# Reading a minibinder's interface with phenylpropionate dioxygenase

The starting design is a helical, 90-residue minibinder that lies against phenylpropionate dioxygenase from Pseudomonadota, mainly through its first and fourth helices. All structures and binding effects described here come from computational prediction, not from measurement.

Target sequence: MTTRPTNDAIAQFIYNEAALVDAGRYDEWLDLFADEAIYWLPLSAKQSDYRGEQSIACEDKMLLNVRIKRLKGPRAYSNQPPARCLHVLQAPAIEEADTKLNRFITRAPFFYVESRGDAQFFLAGRVLHRLRVENGVLRIVEKRVDLINADAALPPIFLFP

Starting design: HMSPEELEREEKKVKSRLFNLNLFFGDYLELFSKNSDDFEDEDPSEEEVDRALEDFDVSDEYKKKLRDKFLRNRSVYRKQLEYIRRLRRR

Folding the sequences together gives this model.
């Protein structure tokens, strides 16, 4: 048994990440992230550093936790219909595998649907996951979502594409 | 060299980004939720932002970090919007 995950295990991890968001299992979803992780929707696919420029969203794990607690609270259900979403991913490509450091980069094309009441919108793009192994378990260090229309006037986005 | 149509599109993009930024705090800012569709031209005051942050279950130091980041991002979008609107008035 090697210390590195198999390619199939990496792909299942990526599918599970999307499935947890789609199921509204946000605490389990957030646990996939390393403590220093960043969730990043850049304004351009050419951006290489989330620290230097404006983004559609750029959130650390603590901020994601705040958003998740807000979604689970009685206020979220009592005041408005809850938002729901669905990810449909192609099989992720492993673009980098550093087995000495147990770090991996994957990328997958995806469609995303978000619905709230009678309103619904679609997004399409490519999702990149920067992964590492922590104590035998995969963790997300960065989730980067490159929307094909990132430079458009986007609809209100309540959840996590 | 930007046409009126291109300027209109740029303004719409910046408004959308500003609206999505403000929406992040919307559920914590009851005044925001009452008029979320129309909030593009009116921002919560710094006092309203501070009040919304009081409900966040995080350290005071982290609340300050969030506040500063939010207000910096808002300032950037407002400067972009002002510039675009100035060009459109010519």
């Amino acid at each position: 048994m090697t210390t590195r995950p198999t390619n199939d295990a990496i792909a299942q991890f990526i599918y599970n990440e999307a499935a947890l968001v789609d199921a509204g299992r946000y605490d389990e979803w957030l646990d996939l992230f390393a403590d220093e992780a960043i969730y990043w929707l850049p304004l351009s696919a050419k951006q290489s550093d989330y620290r230097g420029e404006q983004s559609i969203a750029c959130e650390d794990k603590m901020l994601l936790n705040v958003r998740i607690k807000r979604l689970k609270g009685p206020r979220a259900y009592s005041n408005q219909p809850p938002a729901r979403c669905l990810h449909v991913l192609q099989a992720p490509a492993i673009e980098e595998a550093d087995t000495k450091l147990n770090r991996f980069i994957t990328r997958a094309p995806f469609f995303y649907v978000e619905s709230r009441g009678d309103a619904q919108f679609f997004l399409a793009g490519r999702v990149l996951h920067r992964l590492r192994v922590e104590n035998g378990v995969l963790r997300i260090v960065e989730k980067r979502v490159d929307l094909i229309n990132a430079d458009a006037a986007l609809p209100p986005i309540f959840l996590f594409p | 060299h930007m046409s009126p149509e291109e300027l209109e599109r740029e303004e719409k993009k910046v408004k959308s980004r500003l609206f999505n930024l403000n929406l992040f705090f919307g559920d914590y800012l009851e005044l925001f939720s009452k008029n979320s569709d129309d909030f593009e031209d009116e921002d919560p005051s710094e006092e309203e932002v501070d009040r919304a942050l009081e409900d966040f279950d995080v350290s005071d130091e982290y609340k300050k970090k969030l506040r500063d980041k939010f207000l910096r991002n808002r300032s950037v979008y407002r400067k972009q919007l002002e510039y675009i609107r100035r060009l459109r008035r010519r």

Binder helix 1 follows the target loop from Asp151 to Phe158, with binder Ser16 and Asn20 hydrogen bonding to its backbone. Helix 4 runs along target Gln54 to Leu63, and the binder loop before it reaches target Val66 and Lys69. Each candidate is compared with the parent sequence, the best design so far. Substitutions are always in the binder.

## Helix 4 and the target's strand

The first candidate combines Asn20Ala, Tyr62Phe and Tyr77Glu, and predicted affinity falls sharply. No reliable bound arrangement emerges, so there are no new contacts to inspect. The original side chains hydrogen bond to the target's 155–157 backbone, the Asp60 region and the Gln54 region, respectively. Disturbing them together may be too much, but no single substitution can be blamed.

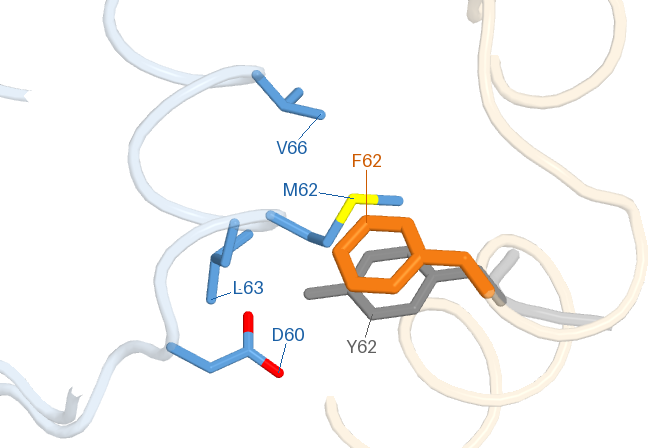
Tyr62Phe near target Asp60, Met62, Leu63 and Val66, with the old side chain gray, the new one orange and target residues blue. Only one of the repeated predictions is pictured each time, with dashes for its possible hydrogen bonds; the discussion ignores those that don't recur across predictions.

Lys69Gln is predicted to be harmless. The lysine hydrogen bonds to the backbone of target Cys58, while glutamine finds no lasting partner, so that bond seems dispensable here. The parent sequence stays.

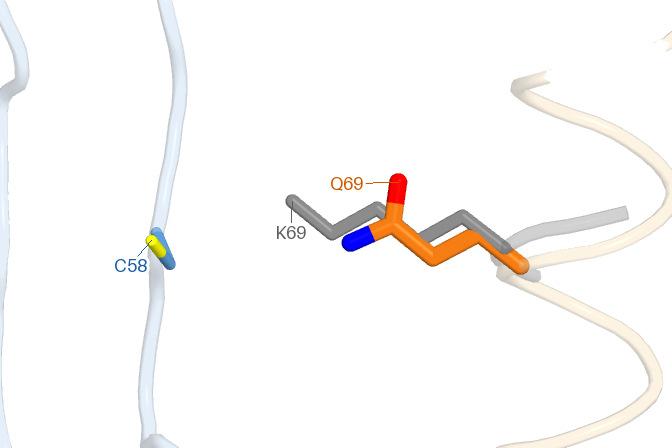
Lys69Gln beside target Cys58.

## Helix 1 along the 151–158 loop

With Ser16Ile, predicted affinity falls. Serine sits against target Ala153 and bonds to the Leu154 backbone, whereas isoleucine only grazes Leu154 and Pro155. Binder Asn20 also loses its backbone partners. A larger side chain with no hydroxyl probably keeps the helix from settling against the loop.

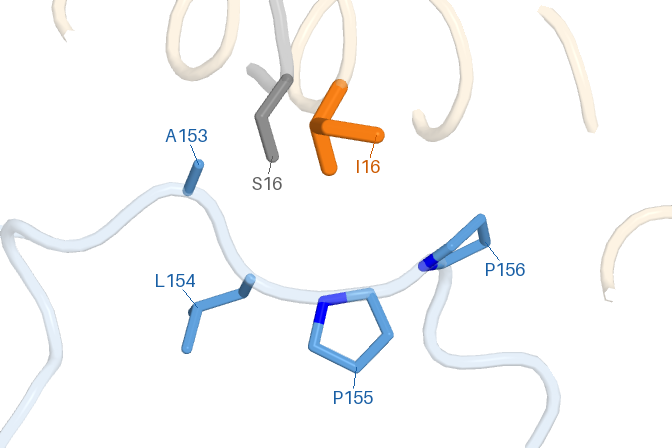
Ser16Ile with target Ala153, Leu154, Pro155 and Pro156.

Asn20Tyr, Asp27Glu and Tyr77Ser together are predicted to be harmful. Binder Tyr20 rests on target Ile157 but gives up the asparagine's hydrogen bonds. Binder Glu27 gains a bond from its backbone to target Arg70, and Ser77 keeps only the bond to target Gln54. Losing the amide at 20 is a plausible cause, though it is not isolated.

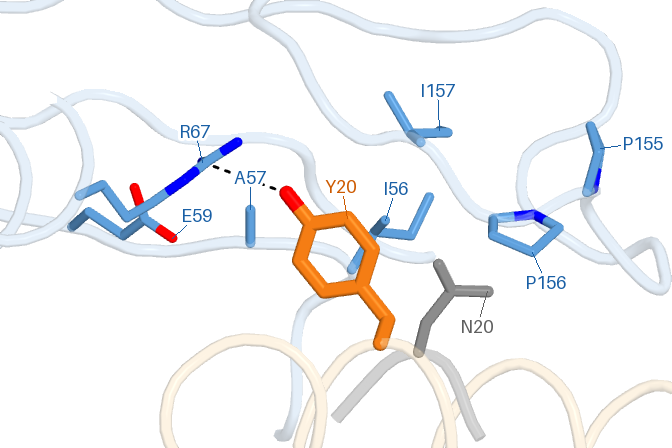
Asn20Tyr among target Ile56, Ala57, Glu59, Arg67 and Pro155 to Ile157.

The next candidate, Asn20Gln with Leu23Val and Asn73Gln, is predicted to be harmless. Binder Gln20 bonds to the backbone of target Ile157 and lies against that residue. The shorter Val23 keeps target Phe158 but loses Pro156, and Gln73 hardly reaches target Gln54. Gains and losses could be cancelling, and the set is not kept.

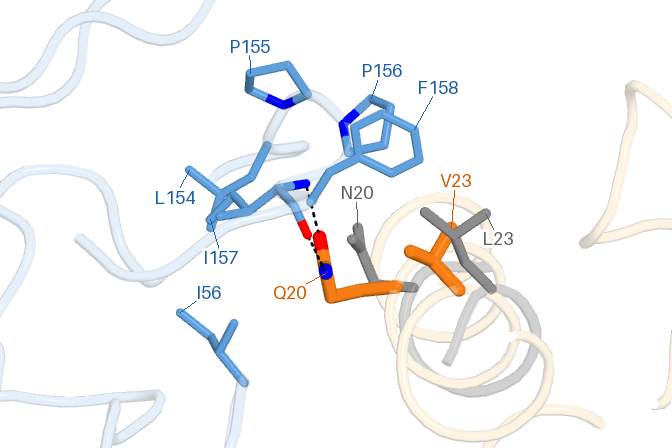
Asn20Gln and Leu23Val with target Ile56 and Leu154 to Phe158.

Lys13His, Leu23Tyr and Lys65Asn leave predicted affinity about level. Histidine preserves the bond to the target's Asp151 backbone, tyrosine touches only target Phe158, and asparagine gives up the salt bridge to target Asp60. The binder shifts and its Asn20 loses its hydrogen bonds, while its Arg17 and Asp27 form new ones that may compensate. The parent sequence is unchanged.

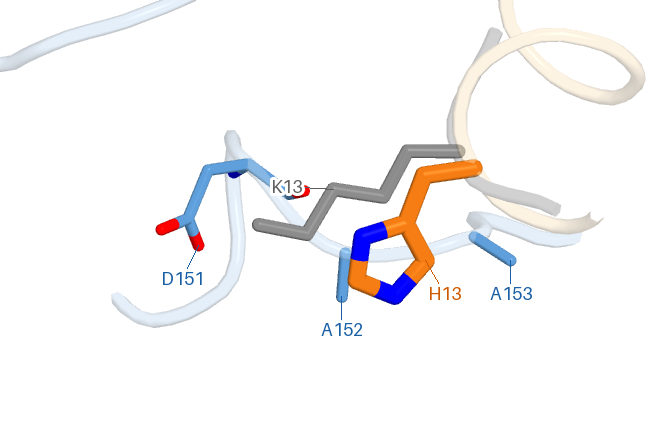
Lys13His next to target Asp151, Ala152 and Ala153.

Predicted affinity falls when Lys13His comes with Asn20Val and Asp27Gln. The binder shifts again, and this time histidine contacts target Ala152 and Ala153 without bonding to Asp151. Valine's side chain cannot hydrogen bond and only brushes the target. Binder Gln27 bonds to target Arg70 and Phe158, apparently not enough to offset the losses, which extend to helix 4.

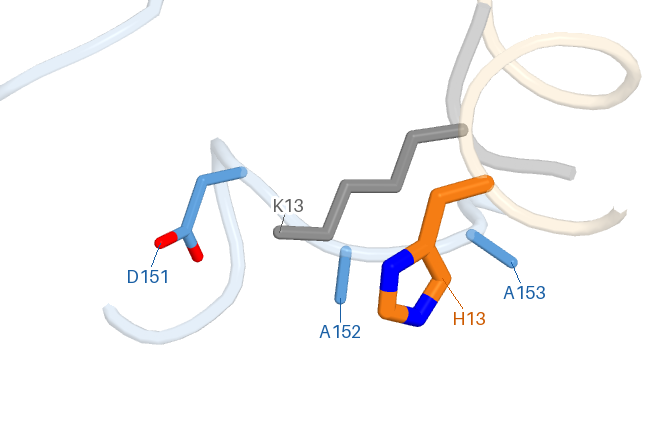
Lys13His against target Asp151, Ala152 and Ala153.

## The Gln54 patch and the end of helix 1

Tyr77Leu alone is predicted to be harmless and is not adopted. Tyrosine lies against target Gln54 and bonds to it and to the Ser55 backbone, while leucine scarcely touches Gln54. Even a well-connected residue can evidently be replaceable.

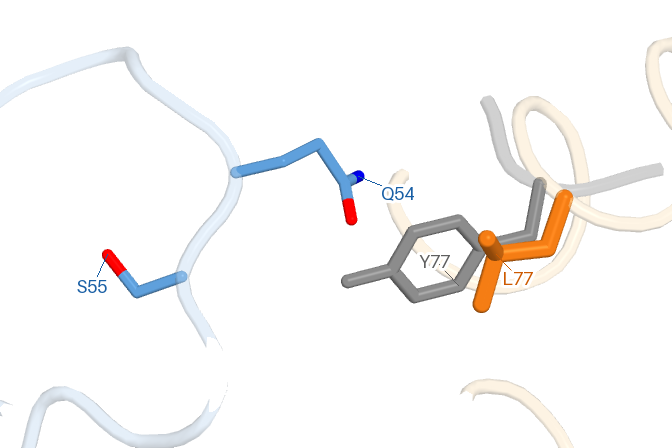
Tyr77Leu beside target Gln54 and Ser55.

Ser16Trp, Asn20Phe and Asp27Trp are predicted to be very harmful as a set, and no dependable complex is modelled. Large rings replace small polar side chains, including those nestled against the target's loop backbone. Crowding and lost hydrogen bonds are likely reasons.

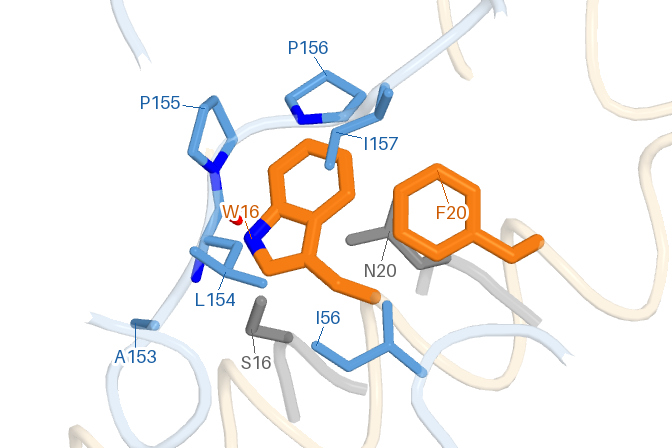
Asn20Phe and Ser16Trp with target Ile56 and Ala153 to Ile157.

For Phe24Asp, predicted affinity holds steady. The phenylalanine's contacts with target Leu63, Arg67 and Arg70 vanish, and aspartate lands near the similarly charged target Glu59. The contacts don't explain why this costs so little, but the ring appears unnecessary. The parent sequence stands.

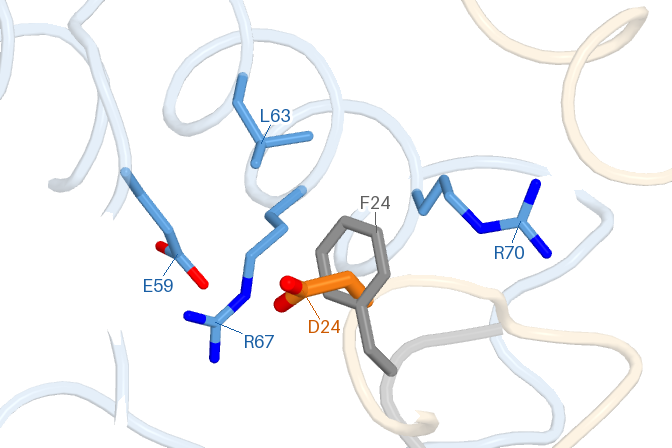
Phe24Asp among target Glu59, Leu63, Arg67 and Arg70.

Asn73His is predicted to be harmless and is not kept. Histidine still leans on target Gln54 but lacks the asparagine's hydrogen bond, again suggesting that this patch is forgiving.

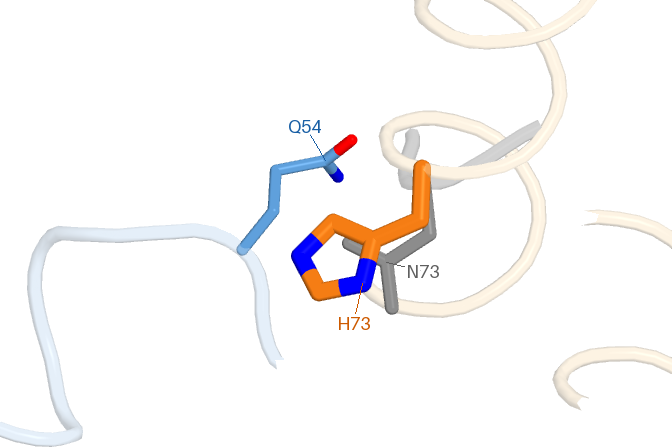
Asn73His beside target Gln54.

## The contact faces of helices 1 and 4

With Asn20Gln on its own, predicted affinity rises. Asparagine bonds to the backbone of target Pro155 and Ile157 and touches Pro156. Glutamine keeps the Ile157 bond and moves its packing onto that residue. Elsewhere, binder Glu30 meets target Tyr77, and binder Asp55 forms a salt bridge with target Arg75.

The extra methylene may let the amide reach the backbone from a better binder position. Since the earlier candidate containing Gln20 was neutral, Leu23Val and Asn73Gln probably masked the benefit between them. This candidate becomes the parent sequence.

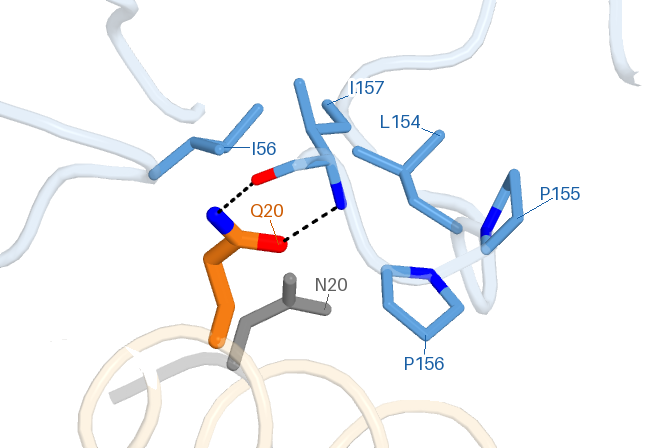
Asn20Gln with target Ile56 and Leu154 to Ile157.

Adding Lys13Val, Phe24Asn and Tyr62Ala is predicted to be helpful. Valine drops the contacts with target Asp151 but stays on Ala152 and Ala153, a good match for a compact nonpolar group. Binder Phe24 only skims target Arg70 in this parent sequence, whereas asparagine bonds to target Arg67 and the Ile56 backbone. Alanine sheds the tyrosine's bonds to target Asp60 and Leu63 yet still touches Met62.

Smaller side chains may let the binder sit closer, and its Leu23 does regain target Pro156. The credit cannot be divided, and all three substitutions enter the parent sequence.

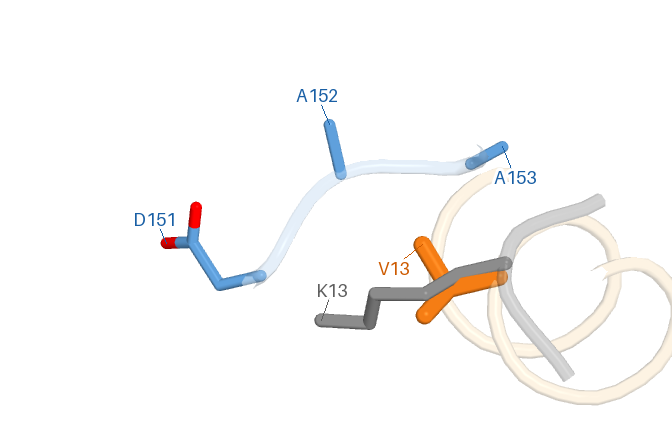
Lys13Val against target Asp151, Ala152 and Ala153.

## Around the rim of the interface

Leu31Ala is predicted to be harmless, which fits a helix 2 position where neither side chain has a stable target contact. It is not retained.

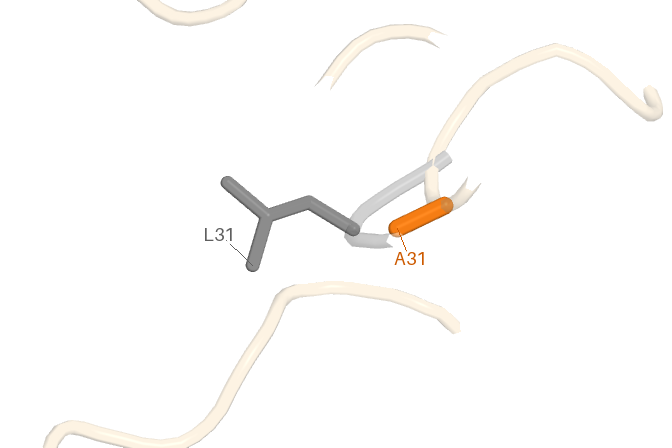
Leu31Ala, with no target residue near enough to show.

Ser16Thr leaves predicted affinity essentially unchanged. Both residues rest on target Ala153. Threonine is branched like isoleucine but is smaller and keeps the hydroxyl, which may explain why it is tolerated, although the parent sequence now differs too. Serine stays.

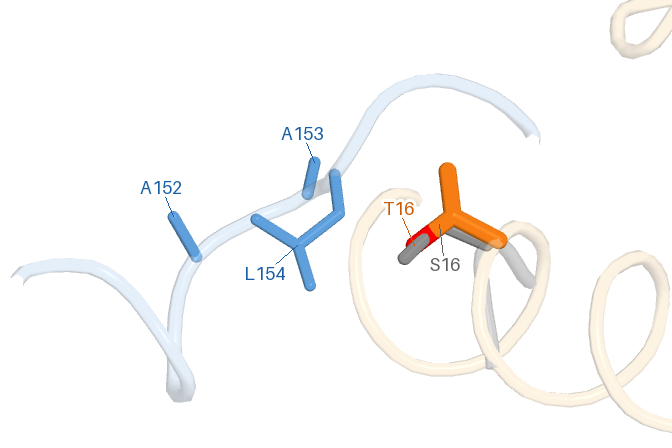
Ser16Thr with target Ala152, Ala153 and Leu154.

Asp57Ser is predicted to be harmless and is not carried forward. In this parent sequence, the position bonds to target Lys69 through its own backbone, which serine does equally well.

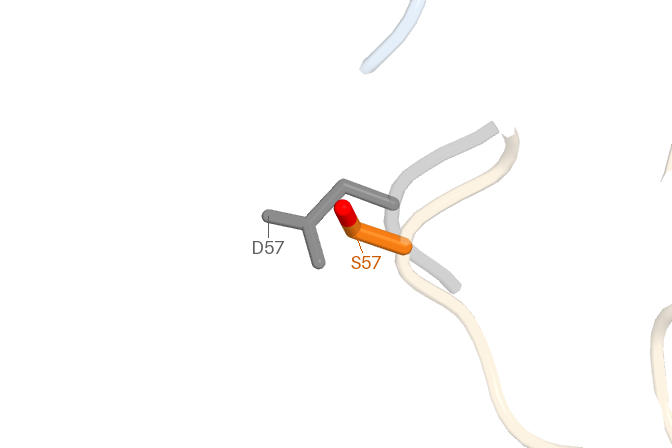
Asp57Ser, with no target residue close enough to appear.

Predicted affinity stays about the same with Phe56Leu. Leucine keeps the contact with target Arg70 and loses the one with Val66, so a smaller hydrophobic group seems sufficient. The parent sequence keeps phenylalanine.

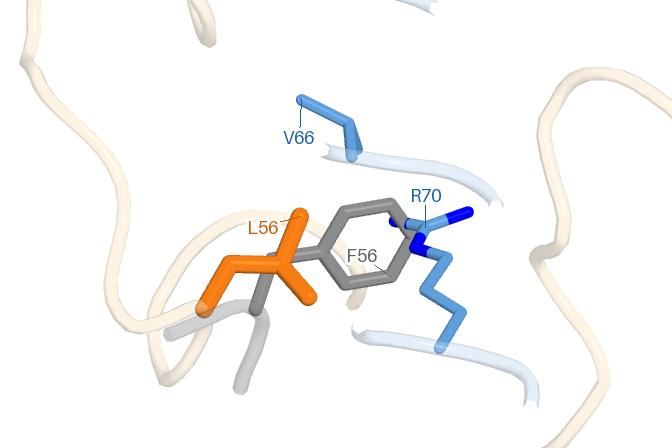
Phe56Leu beside target Val66 and Arg70.

Lys12Ile, Glu61Asp and Tyr77Leu together are predicted to be harmful. The shorter isoleucine and aspartate nearly lose touch with target Ala153 and Met62, respectively, and leucine lets go of target Gln54 and Ser55. Tyr77Leu was tolerated alone in the starting design, so the cost may come from the other substitutions, the different background or several small losses adding up.

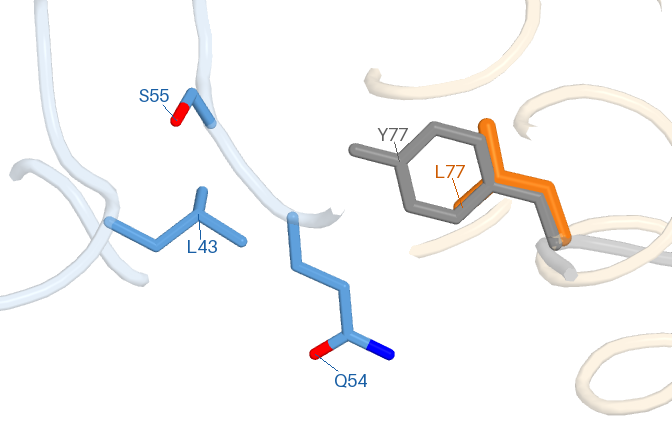
Tyr77Leu with target Leu43, Gln54 and Ser55.

## What the target wants from a binder

The best design carries Lys13Val, Asn20Gln, Phe24Asn and Tyr62Ala. Its modelled interface is confident, and its predicted affinity is far above that of the starting design.

Final design: HMSPEELEREEKVVKSRLFQLNLNFGDYLELFSKNSDDFEDEDPSEEEVDRALEDFDVSDEAKKKLRDKFLRNRSVYRKQLEYIRRLRRR

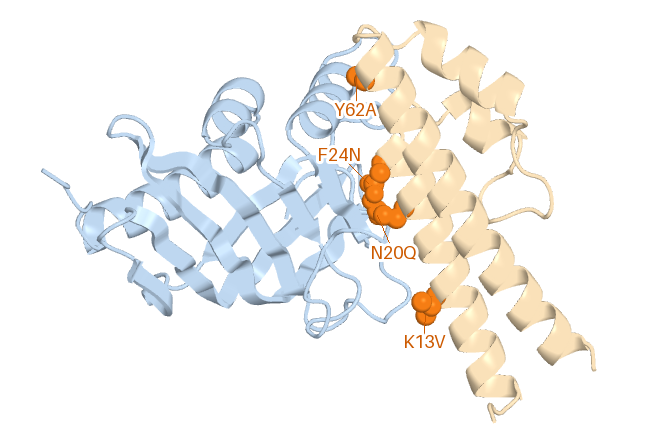
The whole final complex, with the target pale blue, the binder pale orange and the side chains that differ from the start as orange spheres.

The predictions favor a binder whose helix 1 fits closely along the target's 151–158 loop. The clearest preference is glutamine at binder position 20, where an amide can reach the target's Ile157 backbone. Position 16 suits a small hydroxyl side chain, serine or threonine, against target Ala153. Binder Phe19 and Leu23 provide hydrophobic cover for target Pro156, with the leucine extending to Ile157 and Phe158.

The predictions also favor, as a set, a compact nonpolar residue at binder 13, an amide at 24 facing target Ile56 and Arg67, and alanine at 62 against target Met62. Binder Phe56, Val58 and Leu66 cover target Val66 and Leu63, while binder Asp27, Lys65 and Lys69 pair with target Arg70, Asp60 and Glu59. Individual changes at binder 31, 56, 57, 69, 73 and 77 make little predicted difference in the backgrounds tried.

Avoid bulky hydrophobic residues at binder 16 and the loss of the amide at 20, since predicted affinity falls in every candidate containing either. Be cautious, too, about shortening several rim side chains at once, even when one of those substitutions looks harmless alone.